The site on this DUF2203 family protein from Acidobacteriota posed a problem of mixed chemistry. Across its helices, strands and loops, glutamate and glutamine side chains lay among prolines and aromatic rings. A partner had to cover the nonpolar surfaces while compensating any polar group that it deprived of water. Here that partner was a nanobody, and residues are numbered sequentially along each chain shown. All structures and effects on binding were computed, and none was tested by experiment.

Target sequence: MPQRNPNQQKPRIFTLEEARQLVPWLMEASREAEARVFEIQQKAKDTRGAQTRSQRIIQYWAETVTKLGAEPKQPFTVDFDSGKDYFCWEYPEEDIYFRHDYHLGYAGRYRIEDSE

Starting nanobody: QVQLQESGGGLVQPGGSLRLSCAASGSIGRIYNMGWYRQTPGNQRELVATILSTGYRDYADSLKGRFTISRENAENTVYLQMNSLKPEDTAIYYCKYGILRAGGIPETYWGQGTQVTVSS

In the starting model, the binder's CDR2 rested Thr54 and Tyr56 against the target's helices, while its Tyr32 and Asn33 (CDR1) and Lys96 (CDR3) converged on target Glu90. Framework residues lay against the target loop bearing Tyr106 and Ala107. This design was the first incumbent, the standard of comparison until a variant surpassed it.

Y32L/Y56N was predicted to be affinity-reducing. Binder Tyr32 had packed against target Glu90 and Pro92, and binder Tyr56 against target Val37, Gln51, Ser54, Ile58 and Pro75. The variant could not be placed reliably. Loss of aromatic surface was a plausible cause, although the paired substitutions could not be weighed separately.

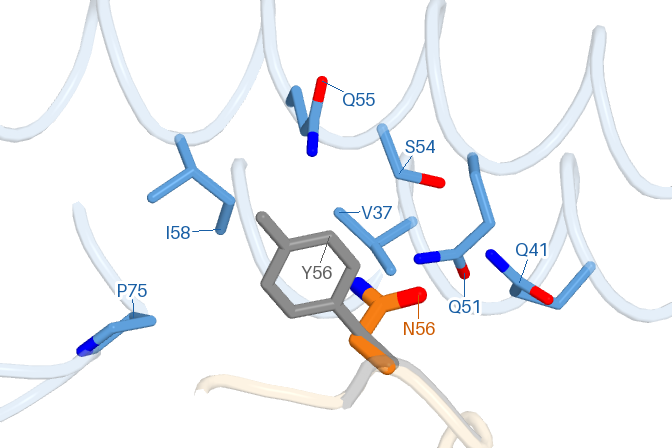
Y56N is overlaid on the earlier pose near target Val37, Gln51, Ile58 and Pro75, with the old side chain gray, the new one orange and target residues blue. Dashes in these pictures mark polar contacts in a single prediction; only those that persist from model to model count as bonds in the text.

With G104P in CDR3, the incumbent was expected to remain the better binder. The glycine had only grazed target Glu94, and the variant had no dependable pose, so contacts explained little. Proline restricts the backbone and lacks an amide hydrogen, either of which might have disturbed the loop.

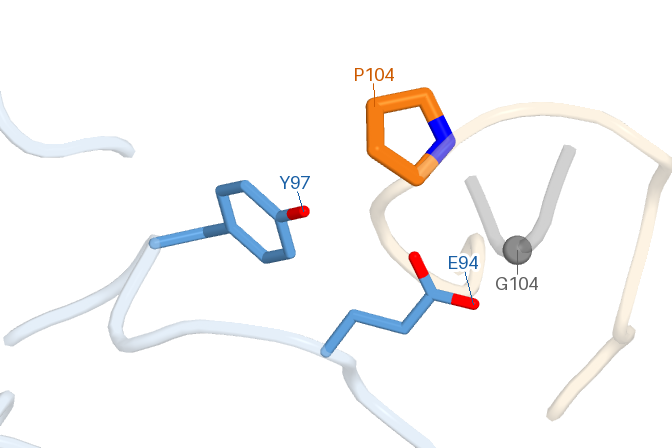
G104P is overlaid on the earlier pose beside target Glu94 and Tyr97.

The G55L/G104S complex was modelled as less tightly bound than the incumbent's. Binder Gly55 in CDR2 and Gly104 had scarcely reached target Gln51 and Glu94, respectively, and their replacements could not be located with confidence. The cost may have lain in loop shape, since glycine adopts conformations that strain other residues.

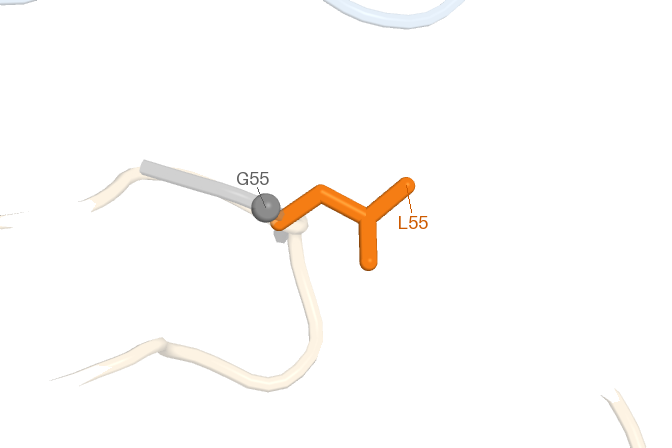
G55L is shown with no target residue close enough to be drawn.

R57L was computed to be roughly affinity-neutral and was not retained. Binder Arg57, in CDR2, had made only marginal contact with target Gln51. Its charge appeared to contribute little, though the placement of the leucine variant was uncertain.

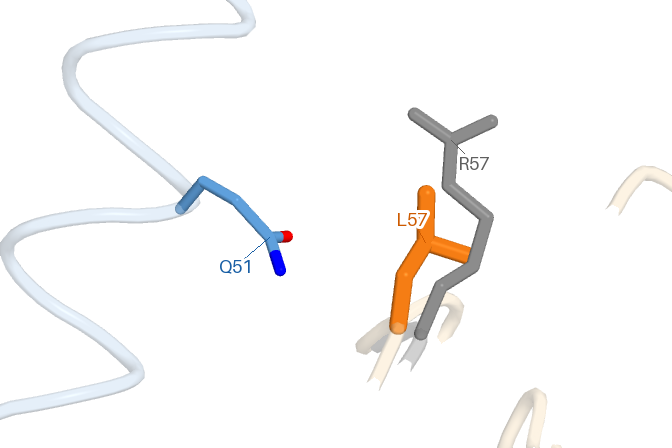
R57L is shown beside target Gln51.

Against Y32N/G55I, the incumbent remained the better predicted binder. The design removed the ring lying on target Glu90 and Pro92 and put a branched side chain in place of the CDR2 glycine. No convincing pose emerged, and either change could have been responsible.

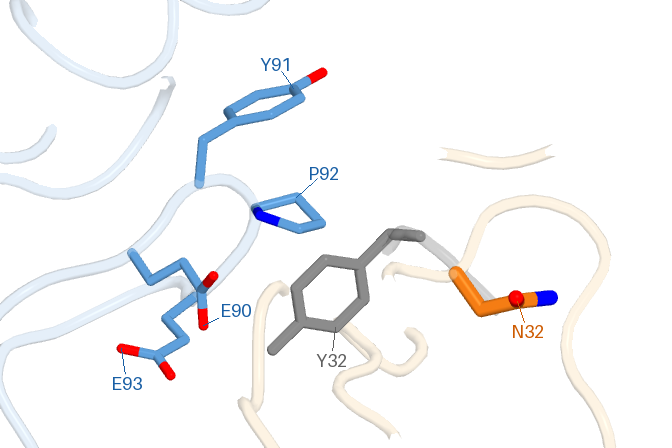
Y32N is overlaid on the earlier pose near target Glu90, Tyr91, Pro92 and Glu93.

The Y32R/T54R variant was predicted to bind less tightly than the incumbent. Besides the CDR1 tyrosine, it gave up binder Thr54, which had nestled against target Glu34, Val37 and Phe38. Arginines might seem suited to the neighboring glutamates, but no reliable arrangement was found, suggesting that opposite charge alone was insufficient.

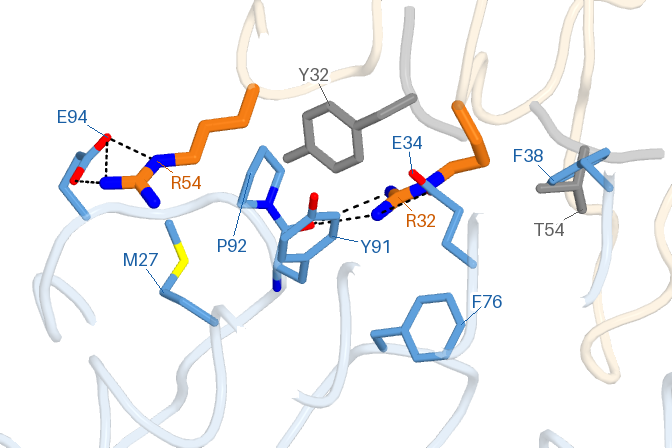
Y32R/T54R is shown among target residues including Glu34, Phe38, Tyr91 and Pro92.

Y32L alone was estimated to be affinity-reducing. The tyrosine's contacts with target Glu90 and Pro92 gave way to an ill-defined pose. This isolated the position: in the starting interface, a branched aliphatic group apparently could not stand in for the flat phenolic ring.

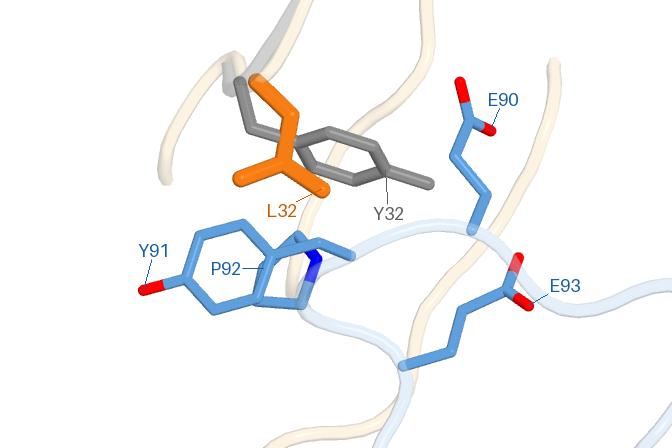
Y32L is overlaid on the earlier pose beside target Glu90, Tyr91 and Pro92.

Adopting N33D/Y56I would, by prediction, have left the incumbent the better binder. Binder Asn33 had hydrogen-bonded to target Glu90, and aspartate would set one carboxylate near another, while isoleucine would offer the helices less surface than binder Tyr56 had. Both explanations remained conjectural without a trustworthy model of the complex.

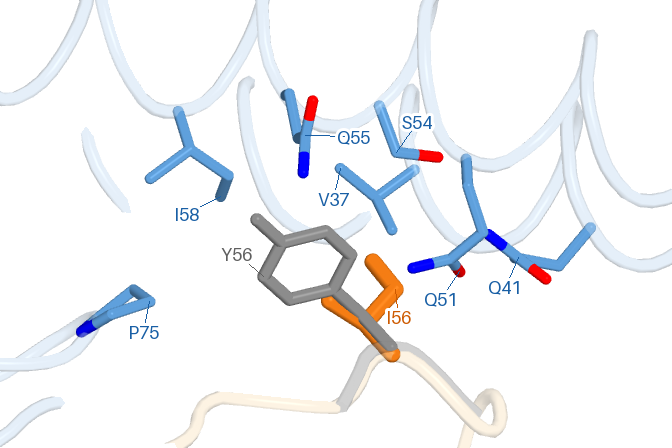
Y56I is overlaid on the earlier pose among target Val37, Gln51, Ser54, Ile58 and Pro75.

The D58Q complex was modelled as more tightly bound, and this design became the incumbent. The CDR2 aspartate had hardly met target Gln74 and Pro75, whereas glutamine packed against both. An extra methylene probably supplied the reach, and a neutral amide is less costly to withdraw from water than a carboxylate.

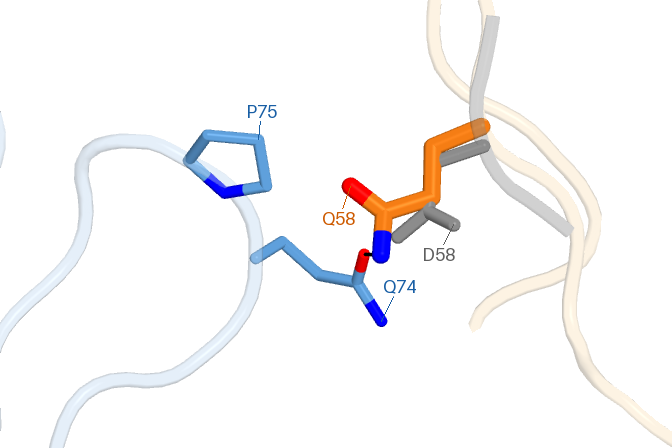
D58Q is shown beside target Gln74 and Pro75.

On that background, T54R/R57G was predicted to be about affinity-neutral, and the incumbent stayed. Binder Arg54 kept the threonine's contact with target Phe38 but not with Glu34, and binder position 57 lost a backbone hydrogen bond to target Gln51. Binder Tyr56 exchanged target Ile58 and Pro75 for Gln41. Meanwhile, binder Tyr32 gained a hydrogen bond to target Glu93, and binder Pro106 reached target Phe98. Gains and losses seemed to cancel.

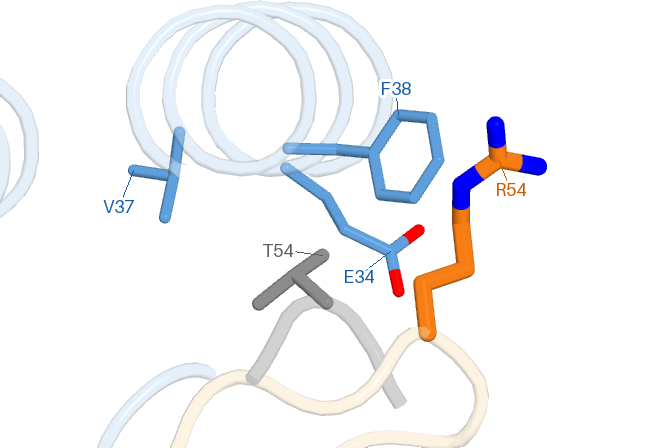
T54R is shown with target Glu34, Val37 and Phe38.

With T54L/G55I, the incumbent was expected to remain the stronger binder. The threonine had rested on target Glu34 and Phe38, and the glycine had brushed target Gln41 and Gln51. Adjacent bulky side chains may have crowded the CDR2 turn, but the variant's pose was too uncertain to show it.

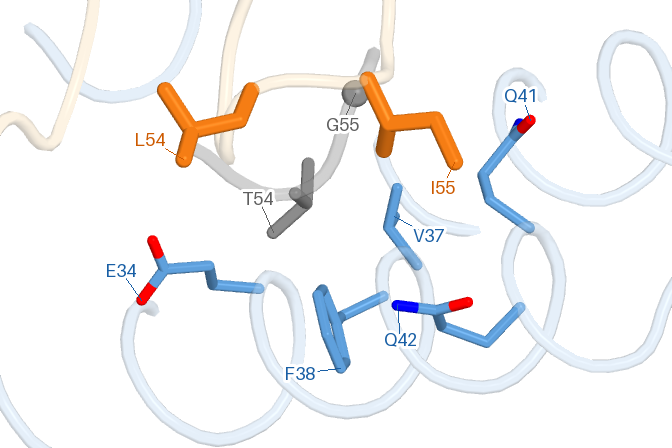
T54L/G55I is shown near target Glu34, Val37, Phe38, Gln41 and Gln42.

The S53Q/Y56K variant was computed to bind far less tightly than the incumbent. Binder Ser53 had only skimmed target Glu34, but binder Tyr56 had spanned target Val37, Gln51, Ser54, Gln55, Ile58 and Pro75. Neither replacement could be positioned securely. Trading so well-seated a ring for a flexible cation was a likely liability, although the glutamine may also have contributed.

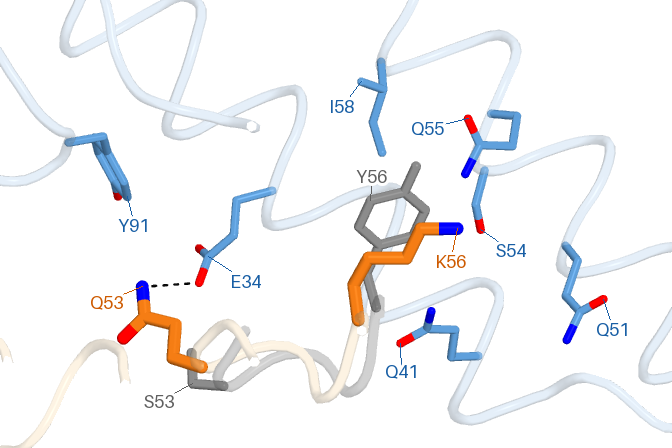
S53Q/Y56K is shown among target residues including Glu34, Gln51, Ser54 and Ile58.

Y32T/L52A was estimated to be affinity-reducing. Binder Tyr32 had covered target Glu90 and Pro92, and Leu52 in CDR2 had leaned on target Phe76. Both substitutions shortened side chains and presumably sacrificed packing, and no well-defined complex resulted.

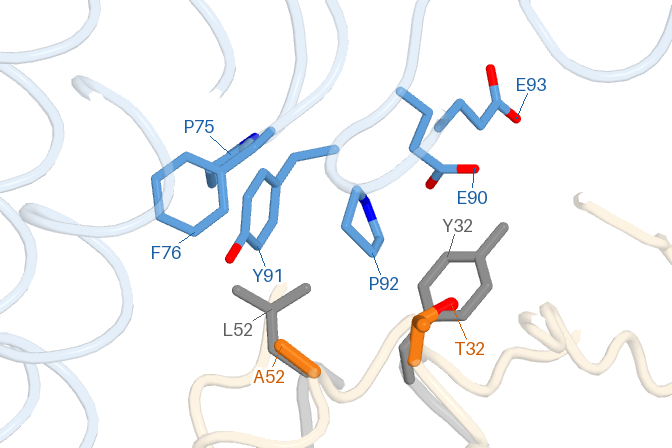
Y32T/L52A is shown near target Pro75, Phe76, Glu90 and Pro92.

Introducing G55Y left the incumbent the better predicted binder. The glycine's glancing contacts with target Gln41 and Gln51 could not account for this, and the variant lacked a credible pose. As a lone substitution, it supported the inference that this turn needed glycine's small size or backbone freedom.

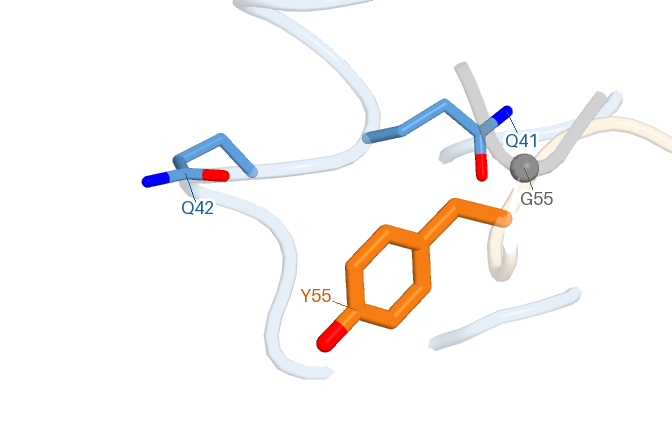
G55Y is overlaid on the earlier pose beside target Gln41 and Gln42.

The P106V/T108H complex was modelled as far more tightly bound, and both CDR3 substitutions joined D58Q in a new incumbent. Binder Pro106 had lain against target Glu93 and Tyr97; valine instead packed against target Glu90 and made backbone hydrogen bonds with target Glu93 and Arg109. Binder Thr108 had hydrogen-bonded to target Tyr106 and Arg109; histidine packed against both, kept the bond to the tyrosine and added one to target Glu90.

Removing proline frees a backbone amide, and imidazole combines a flat face with hydrogen-bonding edges, so either substitution could have driven the gain. Elsewhere, binder Tyr32 left target Glu90 and bonded to the backbone of target Tyr91, while framework Gln44 engaged target Tyr102 and His103. Binder Leu47 and Leu52 lost their contacts with target Gln74 and Phe76, respectively.

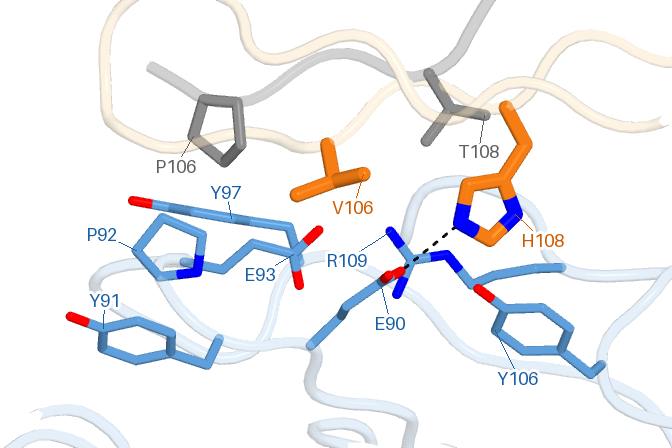
P106V/T108H is shown among target Glu90, Glu93, Tyr97, Tyr106 and Arg109.

G55S/Y56S was predicted to be strongly affinity-reducing. Binder Tyr56 had lain across target Val37, Gln41, Gln51, Ser54, Gln55 and Ile58, with the neighboring glycine at the margin. Neither serine held a persistent contact, and the nanobody adopted a different pose. The design had probably lost an aromatic anchor, altered the turn, or both.

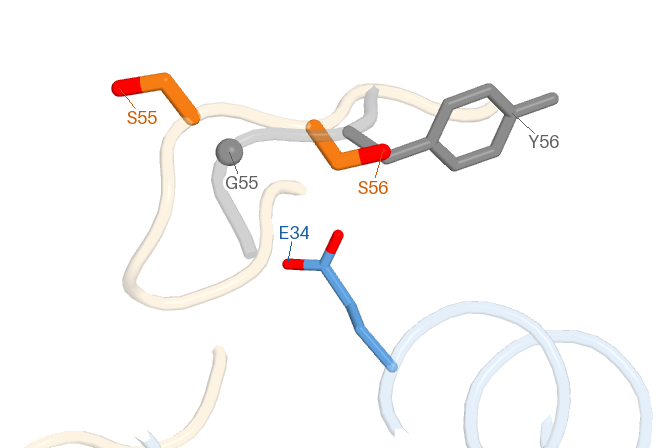
G55S/Y56S is shown near target Glu34, with the old binder overlaid on the new pose.

With Y32N/G103Y, the incumbent was expected to be outperformed as a binder, and both substitutions were retained. Binder Asn32 gave up the tyrosine's packing against target Tyr91 and Pro92 but preserved its hydrogen bond to the Tyr91 backbone. Tyr103 in CDR3, like the glycine before it, merely grazed target Glu94 and Tyr97, yet adjacent binder Gly104 gained a backbone-to-backbone hydrogen bond with target Glu94. Binder Gln58 regained target Gln74, and framework Tyr37 replaced Arg45 against target Ala107, while framework hydrogen bonds to target Gln74 and Tyr102 were lost.

Y32N had earlier fared poorly alongside G55I. That partner may have been at fault, or the ring may have become dispensable once binder Val106 and His108 engaged target Glu90. Neither of the new substitutions was tried alone, so neither could be given the credit.

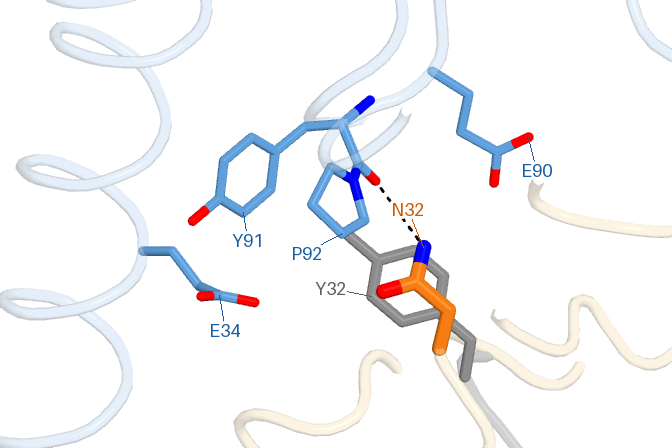
Y32N is shown with target Glu34, Glu90, Tyr91 and Pro92.

The best design overall thus carried Y32N/D58Q/G103Y/P106V/T108H. Its interface was modelled with confidence, and its predicted binding was far better than that of the starting nanobody.

Final sequence: QVQLQESGGGLVQPGGSLRLSCAASGSIGRINNMGWYRQTPGNQRELVATILSTGYRQYADSLKGRFTISRENAENTVYLQMNSLKPEDTAIYYCKYGILRAYGIVEHYWGQGTQVTVSS

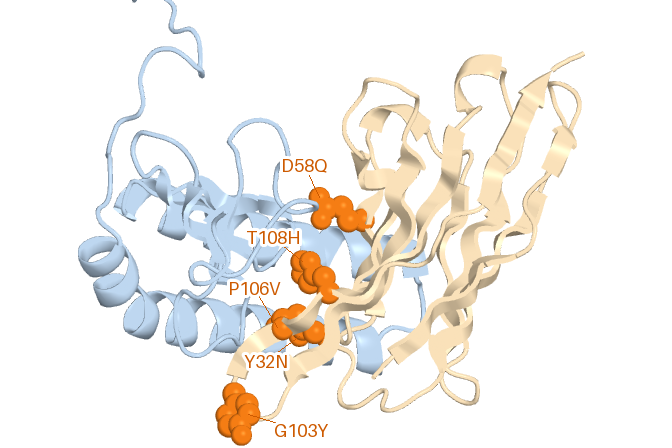
The whole final complex is shown with the target pale blue, the binder pale orange and the side chains that differ from the start as orange spheres.

Taken together, the predictions favored aromatic packing on the target's helices and hydrogen bonding around target Glu90. In the binder's CDR2, that meant tyrosine at 56, glycine at 55 and a neutral glutamine at 58 to reach target Gln74, whereas position 57 was tolerant. In CDR3, the favored combination was valine at 106, with its backbone free to bond, histidine at 108 against target Glu90, Tyr106 and Arg109, and glycine at 104. In CDR1, Asn33 kept its bond to target Glu90, and binder position 32 accepted tyrosine or, in the final setting, an asparagine that bonded to the target backbone. The predictions disfavored designs that replaced binder Tyr56, added side chains at binder Gly55 or Gly104, or put leucine at 32, and no design that introduced a lysine or arginine improved the expected binding, despite the glutamates of this site.